Researcher: The target is a protein of the single-strand binding protein family from Flavobacteriaceae: MESIFISGNIGSDADVKQKSQDQFLIRFSLAATKKWIDPETGEQDSRTNWYTVFKRTKKHPQKLIDLLKKGHKVLVVGEPSYNVNTYGSGVKVEVLVNAKNIELQTFDKSDNSVSNNQNSGTDDDDLPF

The starting binder is a nanobody: QVQLVESGGGLVQAGASLRLSCAASGSTSTPPLAEFGWYRQAPGKQRELVAAISISGSSTNYADSVKGRFTISRDRAKNMVYLQMNSLKPEDTAVYYCNFEDPGAWDEPDSWGQGTQVTVSS

Where does it sit?

Modeller: Mostly on the target's strands. Numbering each chain sequentially, binder Trp106 in CDR3 lies against target Asp15, Lys17, Leu25, Ile26, Arg27 and Phe54. CDR1 reaches target Ser81 and Leu96, and acidic binder residues pair with target Lys19 and Arg56. Every structure and binding outcome here is computed, not measured.

Researcher: Calling the best design so far the parent, what does Leu33Glu + Asn99Ser + Glu101Phe do to affinity?

Modeller: Reduces it, in the prediction. In the parent, Leu33 rests on target Phe54, Leu96 and Asn98, Asn99 hydrogen-bonds to target Lys19, and Glu101 forms salt bridges with target Lys19 and Arg56. The mutant cannot be placed reliably, so I can only suspect that charge on a greasy patch and lost polar partners hurt.

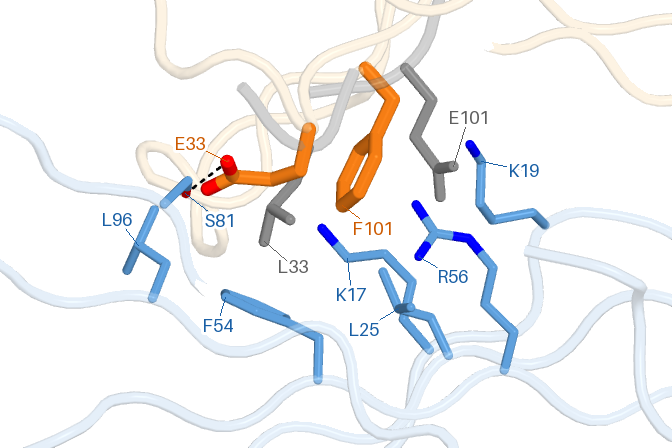
Leu33Glu + Glu101Phe, old side chains gray and new orange, with target Lys17, Lys19, Leu25, Phe54, Arg56, Ser81 and Leu96 in blue. Here and below, any dashes link polar atoms that lie close in one sampled model; the text goes by what most predictions agree on, which may be fewer bonds.

Researcher: What's the effect of Pro31Ser + Glu35Lys + Gly104Val?

Modeller: Positive, as modelled, so this becomes the parent. Val104 in CDR3 adds a nonpolar contact with target Leu96, Ser31 grazes target Asn83, and binder Pro32 settles against both. Lys35 trades a salt bridge with target Arg56 for a like charge beside it, which hardly explains a gain. Better packing may be responsible, but no edit is isolated.

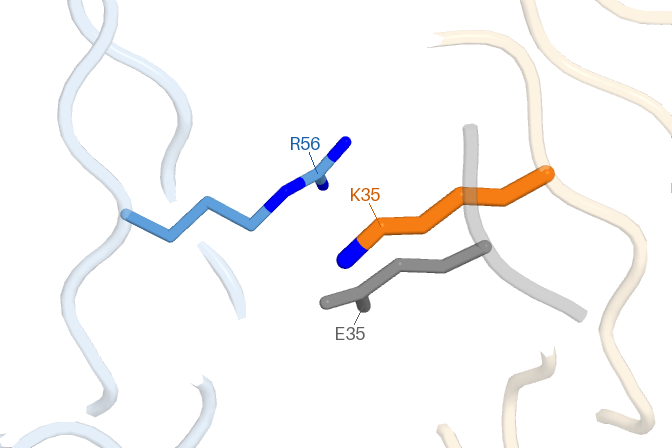
Glu35Lys beside target Arg56.

Researcher: Which direction does binding move with Glu101Tyr?

Modeller: Predicted binding stays about flat, and the parent stands. Salt bridges to target Lys19 and Arg56 give way to ring contacts with target Leu25, Arg56 and Phe129. The binder shifts and its Lys35 pairs with target Glu79, so gains may offset losses.

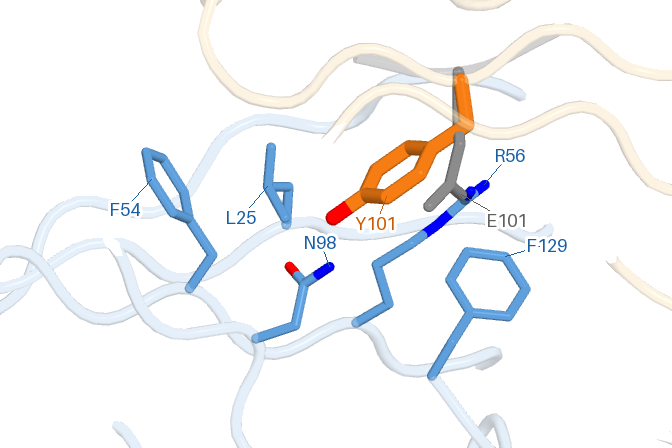
Glu101Tyr with target Leu25, Phe54, Arg56, Asn98 and Phe129, the old binder laid onto the new pose.

Researcher: What does Ser31Gly + Lys35Pro + Asn61Met do to affinity?

Modeller: Sharply reduces the predicted affinity, leaving no trustworthy pose. The original residues offer little direct contact, and Asn61 in CDR2 has no steady partner. Proline at 35 might distort the nanobody's backbone, but that is inference.

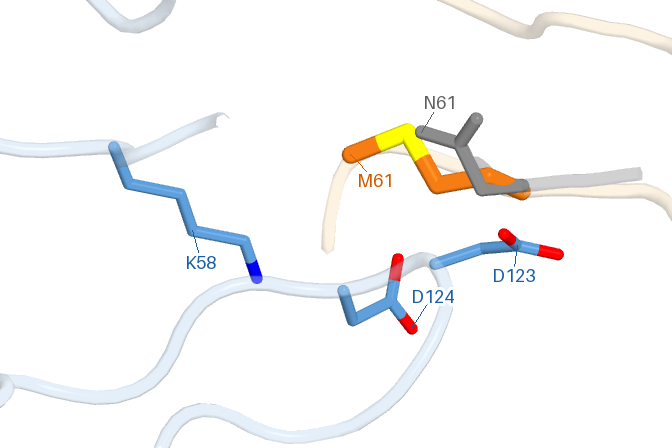
Asn61Met with target Lys58, Asp123 and Asp124, the mutant laid onto the parent's pose.

Researcher: And the effect of Thr30Leu + Ser31Asp + Leu33Asn?

Modeller: Strongly negative, as computed. Positions 30 and 31 still only skim the target. Asn33 hydrogen-bonds to target Ser81 where leucine covers target Phe54 and Leu96, and binder Pro32 also leaves that Leu96. A polar bond is probably poor payment for this hydrophobic packing.

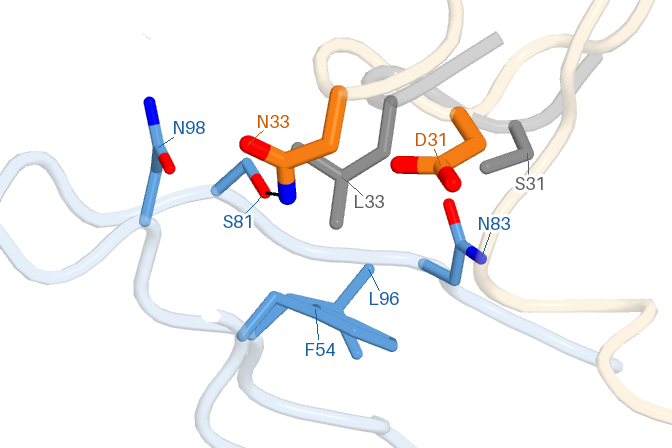
Leu33Asn + Ser31Asp with target Phe54, Ser81, Asn83, Leu96 and Asn98.

Researcher: Which way does binding go with Pro32Asn?

Modeller: Hardly anywhere, by prediction, so proline stays. Its ring lies against target Ser81, Tyr82, Asn83 and Leu96, whereas asparagine hydrogen-bonds to target Glu79. Binder Leu33 also regains a backbone hydrogen bond to target Arg56, which may help compensate.

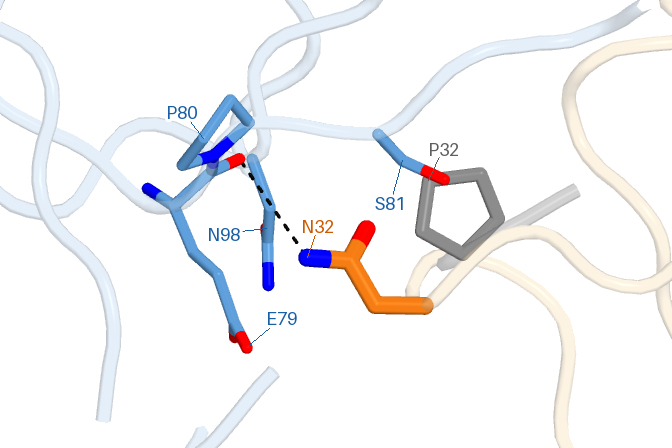
Pro32Asn with target Glu79, Pro80, Ser81 and Asn98, the old binder laid onto the new pose.

Researcher: What does Ile55Val + Pro103Glu + Asp110Glu do to affinity?

Modeller: Raises it in the model, and all three carry forward. Pro103 in CDR3 touches target Leu25 and Phe54; glutamate keeps the leucine contact and forms salt bridges with target Lys19 and Arg56, suiting that basic patch. Position 55 has no steady contact either way, and 110 loses its bridge to target Lys19. Binder Ala52 and Ser54 also pick up target Phe129, so Glu103 is only a plausible contributor.

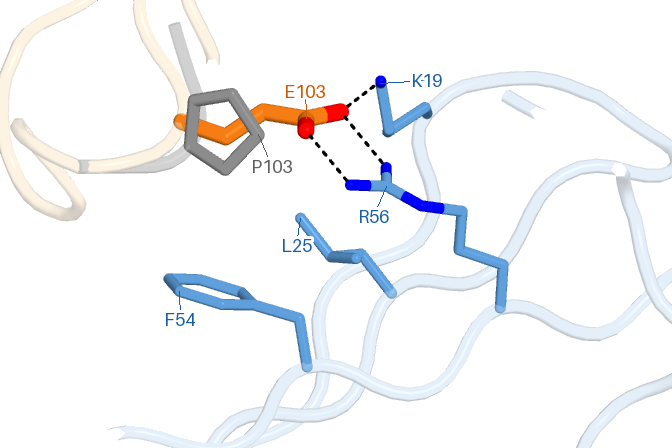
Pro103Glu with target Lys19, Leu25, Phe54 and Arg56.

Researcher: What's the effect of Ala52Pro?

Modeller: Negative, as predicted. Ala52 in CDR2 sits against Phe129, the target's last residue. Proline loses that contact, as do binder Ser54 and Asn61, suggesting that it disturbs the surface receiving the ring.

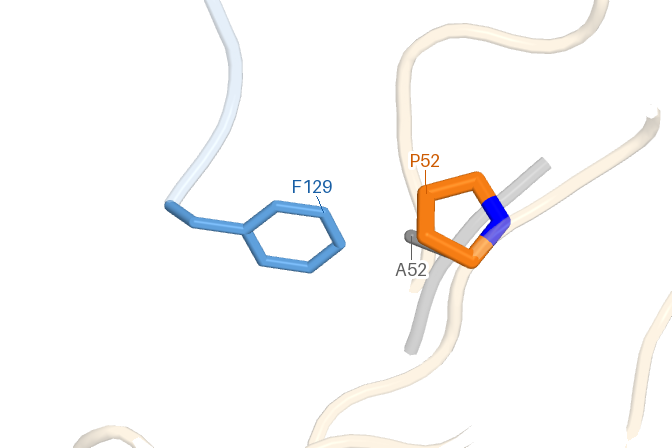
Ala52Pro beside target Phe129.

Researcher: Where does binding move with Ser31Ala + Lys35Glu + Glu103Pro?

Modeller: Far downward, in the prediction. Glu35 recovers its salt bridge to target Arg56 but leaves target Phe129, Pro103 gives up both bridges, and Ala31 has no steady contact. The pose shifts, taking binder Pro32 off target Tyr82, Asn83 and Leu96. One restored charge pair apparently cannot cover those losses.

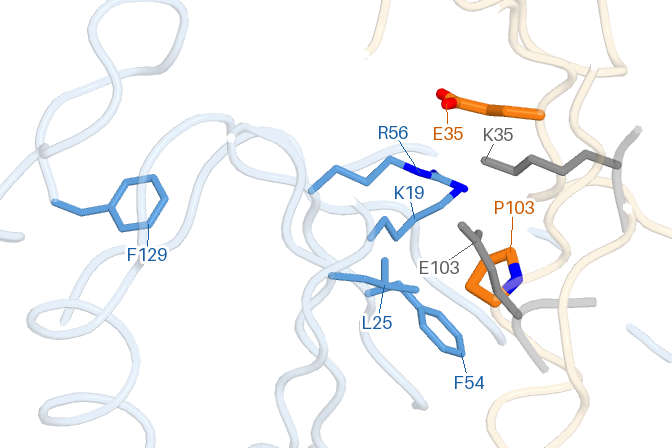
Glu103Pro + Lys35Glu with target Lys19, Leu25, Phe54, Arg56 and Phe129.

Researcher: What does Pro32Gln + Val104Ile + Trp106Tyr do to affinity?

Modeller: Greatly reduces it, as modelled, and the placement becomes uncertain. In the parent, Val104 only brushes the target, while Pro32 and Trp106 make broad contacts. Those two are the likelier suspects, though this mutant cannot separate them.

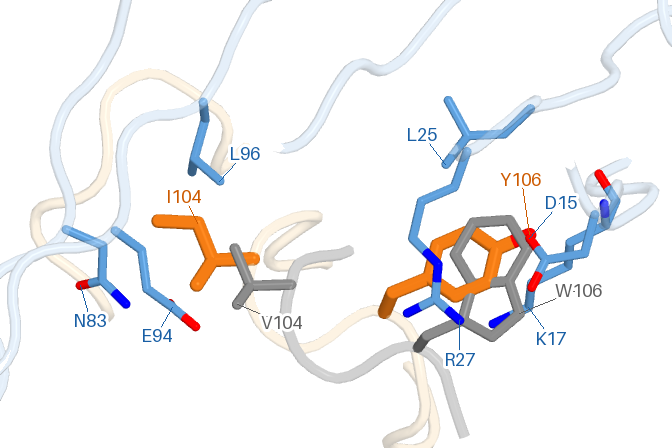
Trp106Tyr + Val104Ile with target Asp15, Lys17, Leu25, Arg27, Asn83, Glu94 and Leu96.

Researcher: What's the effect of Glu103Pro alone?

Modeller: Negative, by prediction. Proline rests on target Leu25 and Phe54 but cannot pair with target Lys19 or Arg56, which argues that the acid matters. The drop is smaller than with Ser31Ala + Lys35Glu included, so that pair seems to add harm.

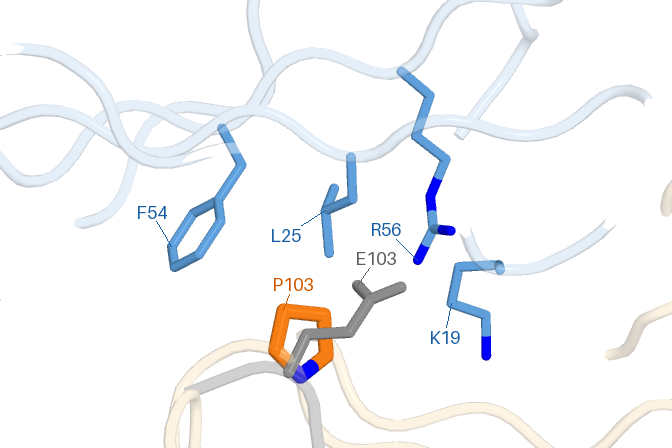
Glu103Pro with target Lys19, Leu25, Phe54 and Arg56.

Researcher: Which direction with Trp106Tyr alone?

Modeller: Steeply downward in predicted binding, with no dependable pose. Tryptophan spans target Asp15, Val16, Lys17, Leu25, Arg27 and Phe54, with a backbone hydrogen bond to that Lys17. Tyrosine's smaller ring probably cannot fill the same space.

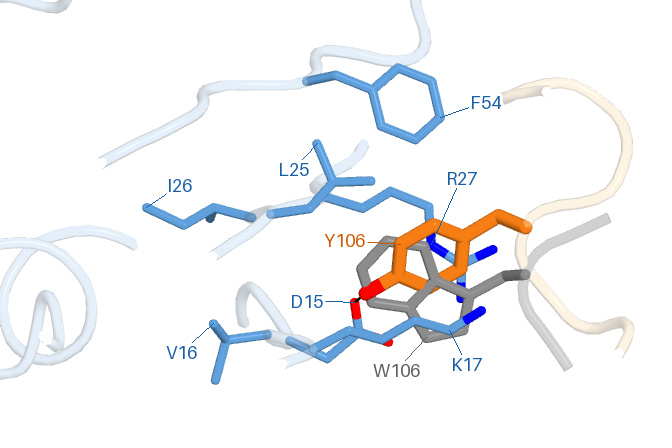
Trp106Tyr with target Asp15, Val16, Lys17, Leu25, Ile26, Arg27 and Phe54.

Researcher: What does Glu101Tyr do to this parent's affinity?

Modeller: Raises it, as computed, making this the new parent. Position 101 exchanges a salt bridge with target Lys19 for a hydrogen bond to target Lys17 and contact with target Leu25. In the binder's framework, Tyr39 gains target Lys19 and Ser20, and Arg47 bonds backbone to backbone with target Gln21. The same edit is about neutral in the earlier parent; perhaps binder Glu103, which keeps its bridge to target Arg56 while losing the other, now supplies the needed charge.

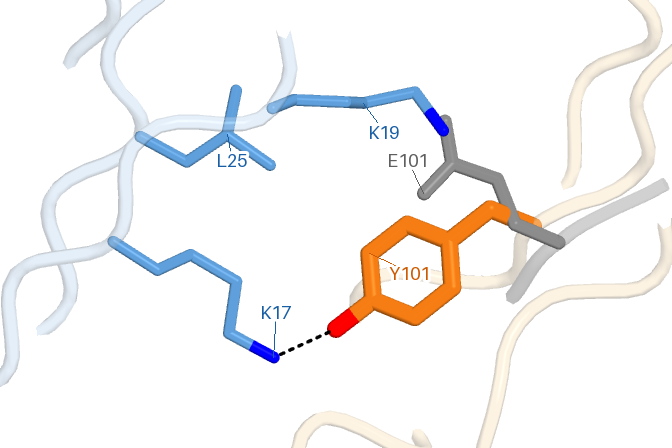
Glu101Tyr with target Lys17, Lys19 and Leu25.

Researcher: What's the effect of Ile53Leu + Asn61Gly + Trp106Tyr?

Modeller: Strongly negative in the model, with no reliable placement. In the parent's CDR2, Ile53 grazes target Phe129 and Asn61 lies against target Pro128 and Phe129. Losing tryptophan could suffice, given its effect alone, so the other edits remain unjudged.

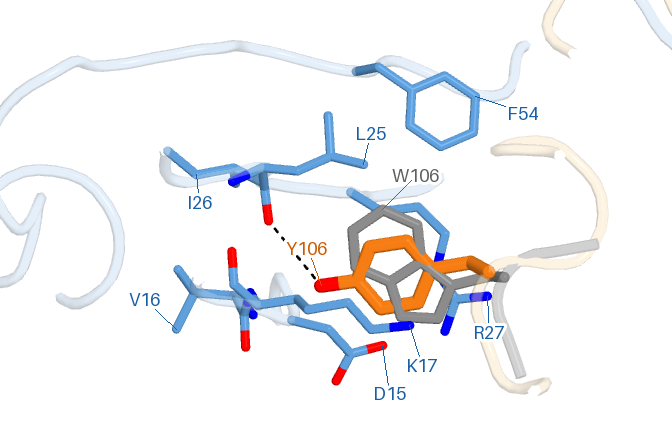
Trp106Tyr with target Asp15, Val16, Lys17, Leu25, Ile26, Arg27 and Phe54.

Researcher: Which way does binding move with Thr30Asn + Lys35Gln + Glu103Pro?

Modeller: Far downward, as predicted. Position 30 has no steady partner before or after. Gln35 keeps target Phe129 and removes the like charge near target Arg56, but Pro103 loses both the bridge to that arginine and contact with target Leu25. The missing acid is probably part of the cost.

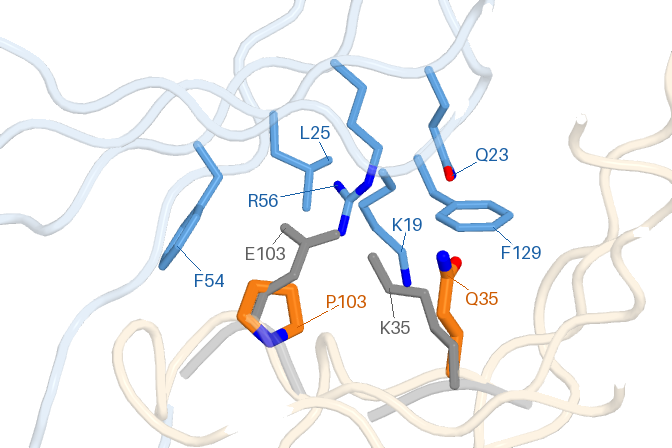
Glu103Pro + Lys35Gln with target Lys19, Gln23, Leu25, Phe54, Arg56 and Phe129.

Researcher: What does Ala52Arg do to affinity?

Modeller: Cuts the predicted affinity sharply. Arginine still touches target Phe129, but binder Tyr39 loses contact with target Lys19 and Ser20 and its hydrogen bond to target Gln23. The long, charged side chain may unsettle this framework contact.

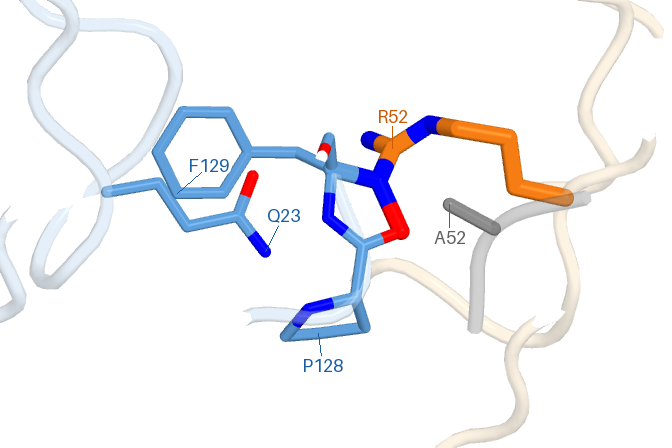
Ala52Arg with target Gln23, Pro128 and Phe129.

Researcher: What's the effect of Lys35Gln + Glu103Pro + Val104Leu?

Modeller: Strongly negative, as computed. Leu104 presses against target Phe54, Asn83 and Leu96, where valine makes only light contact, and Gln35 retains target Phe129. However, position 103 loses its bridge to target Arg56, and binder Asn99 its hydrogen bond to target Lys19. Extra packing seemingly does not replace these polar links.

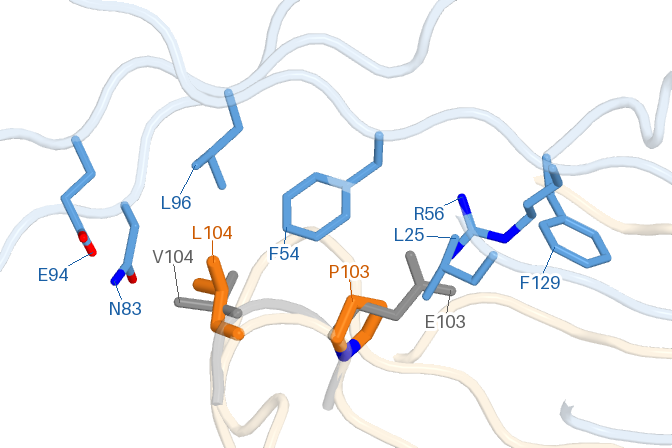
Glu103Pro + Val104Leu with target Leu25, Phe54, Arg56, Asn83, Glu94, Leu96 and Phe129.

Researcher: Which design comes out best?

Modeller: The one carrying Pro31Ser + Glu35Lys + Ile55Val + Glu101Tyr + Pro103Glu + Gly104Val + Asp110Glu. It is predicted to bind far better than the start, with a confidently modelled interface: QVQLVESGGGLVQAGASLRLSCAASGSTSTSPLAKFGWYRQAPGKQRELVAAISVSGSSTNYADSVKGRFTISRDRAKNMVYLQMNSLKPEDTAVYYCNFYDEVAWDEPESWGQGTQVTVSS

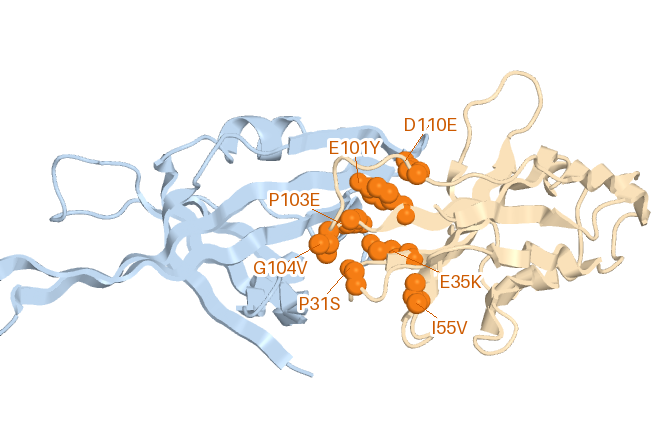
The final complex, target pale blue and binder pale orange, with side chains that differ from the start as orange spheres.

Researcher: So what does this target want from a binder?

Modeller: The predictions favor tryptophan at 106, spread across the target strands around Lys17, Leu25 and Phe54, and glutamate at 103, paired with target Arg56. With that acid present, they favor tyrosine at 101. In CDR1, hydrophobic Leu33 appears to suit target Phe54 and Leu96, while 32 accepts proline or asparagine. Small Ala52 accommodates target Phe129, and framework Tyr39 and Arg47 meet the target stretch from Lys19 to Gln23.

They disfavor tyrosine at 106, proline at 103, and proline or arginine at 52. Polar replacements at 33 and departures from Lys35 also fare poorly, though that evidence comes only from combined edits.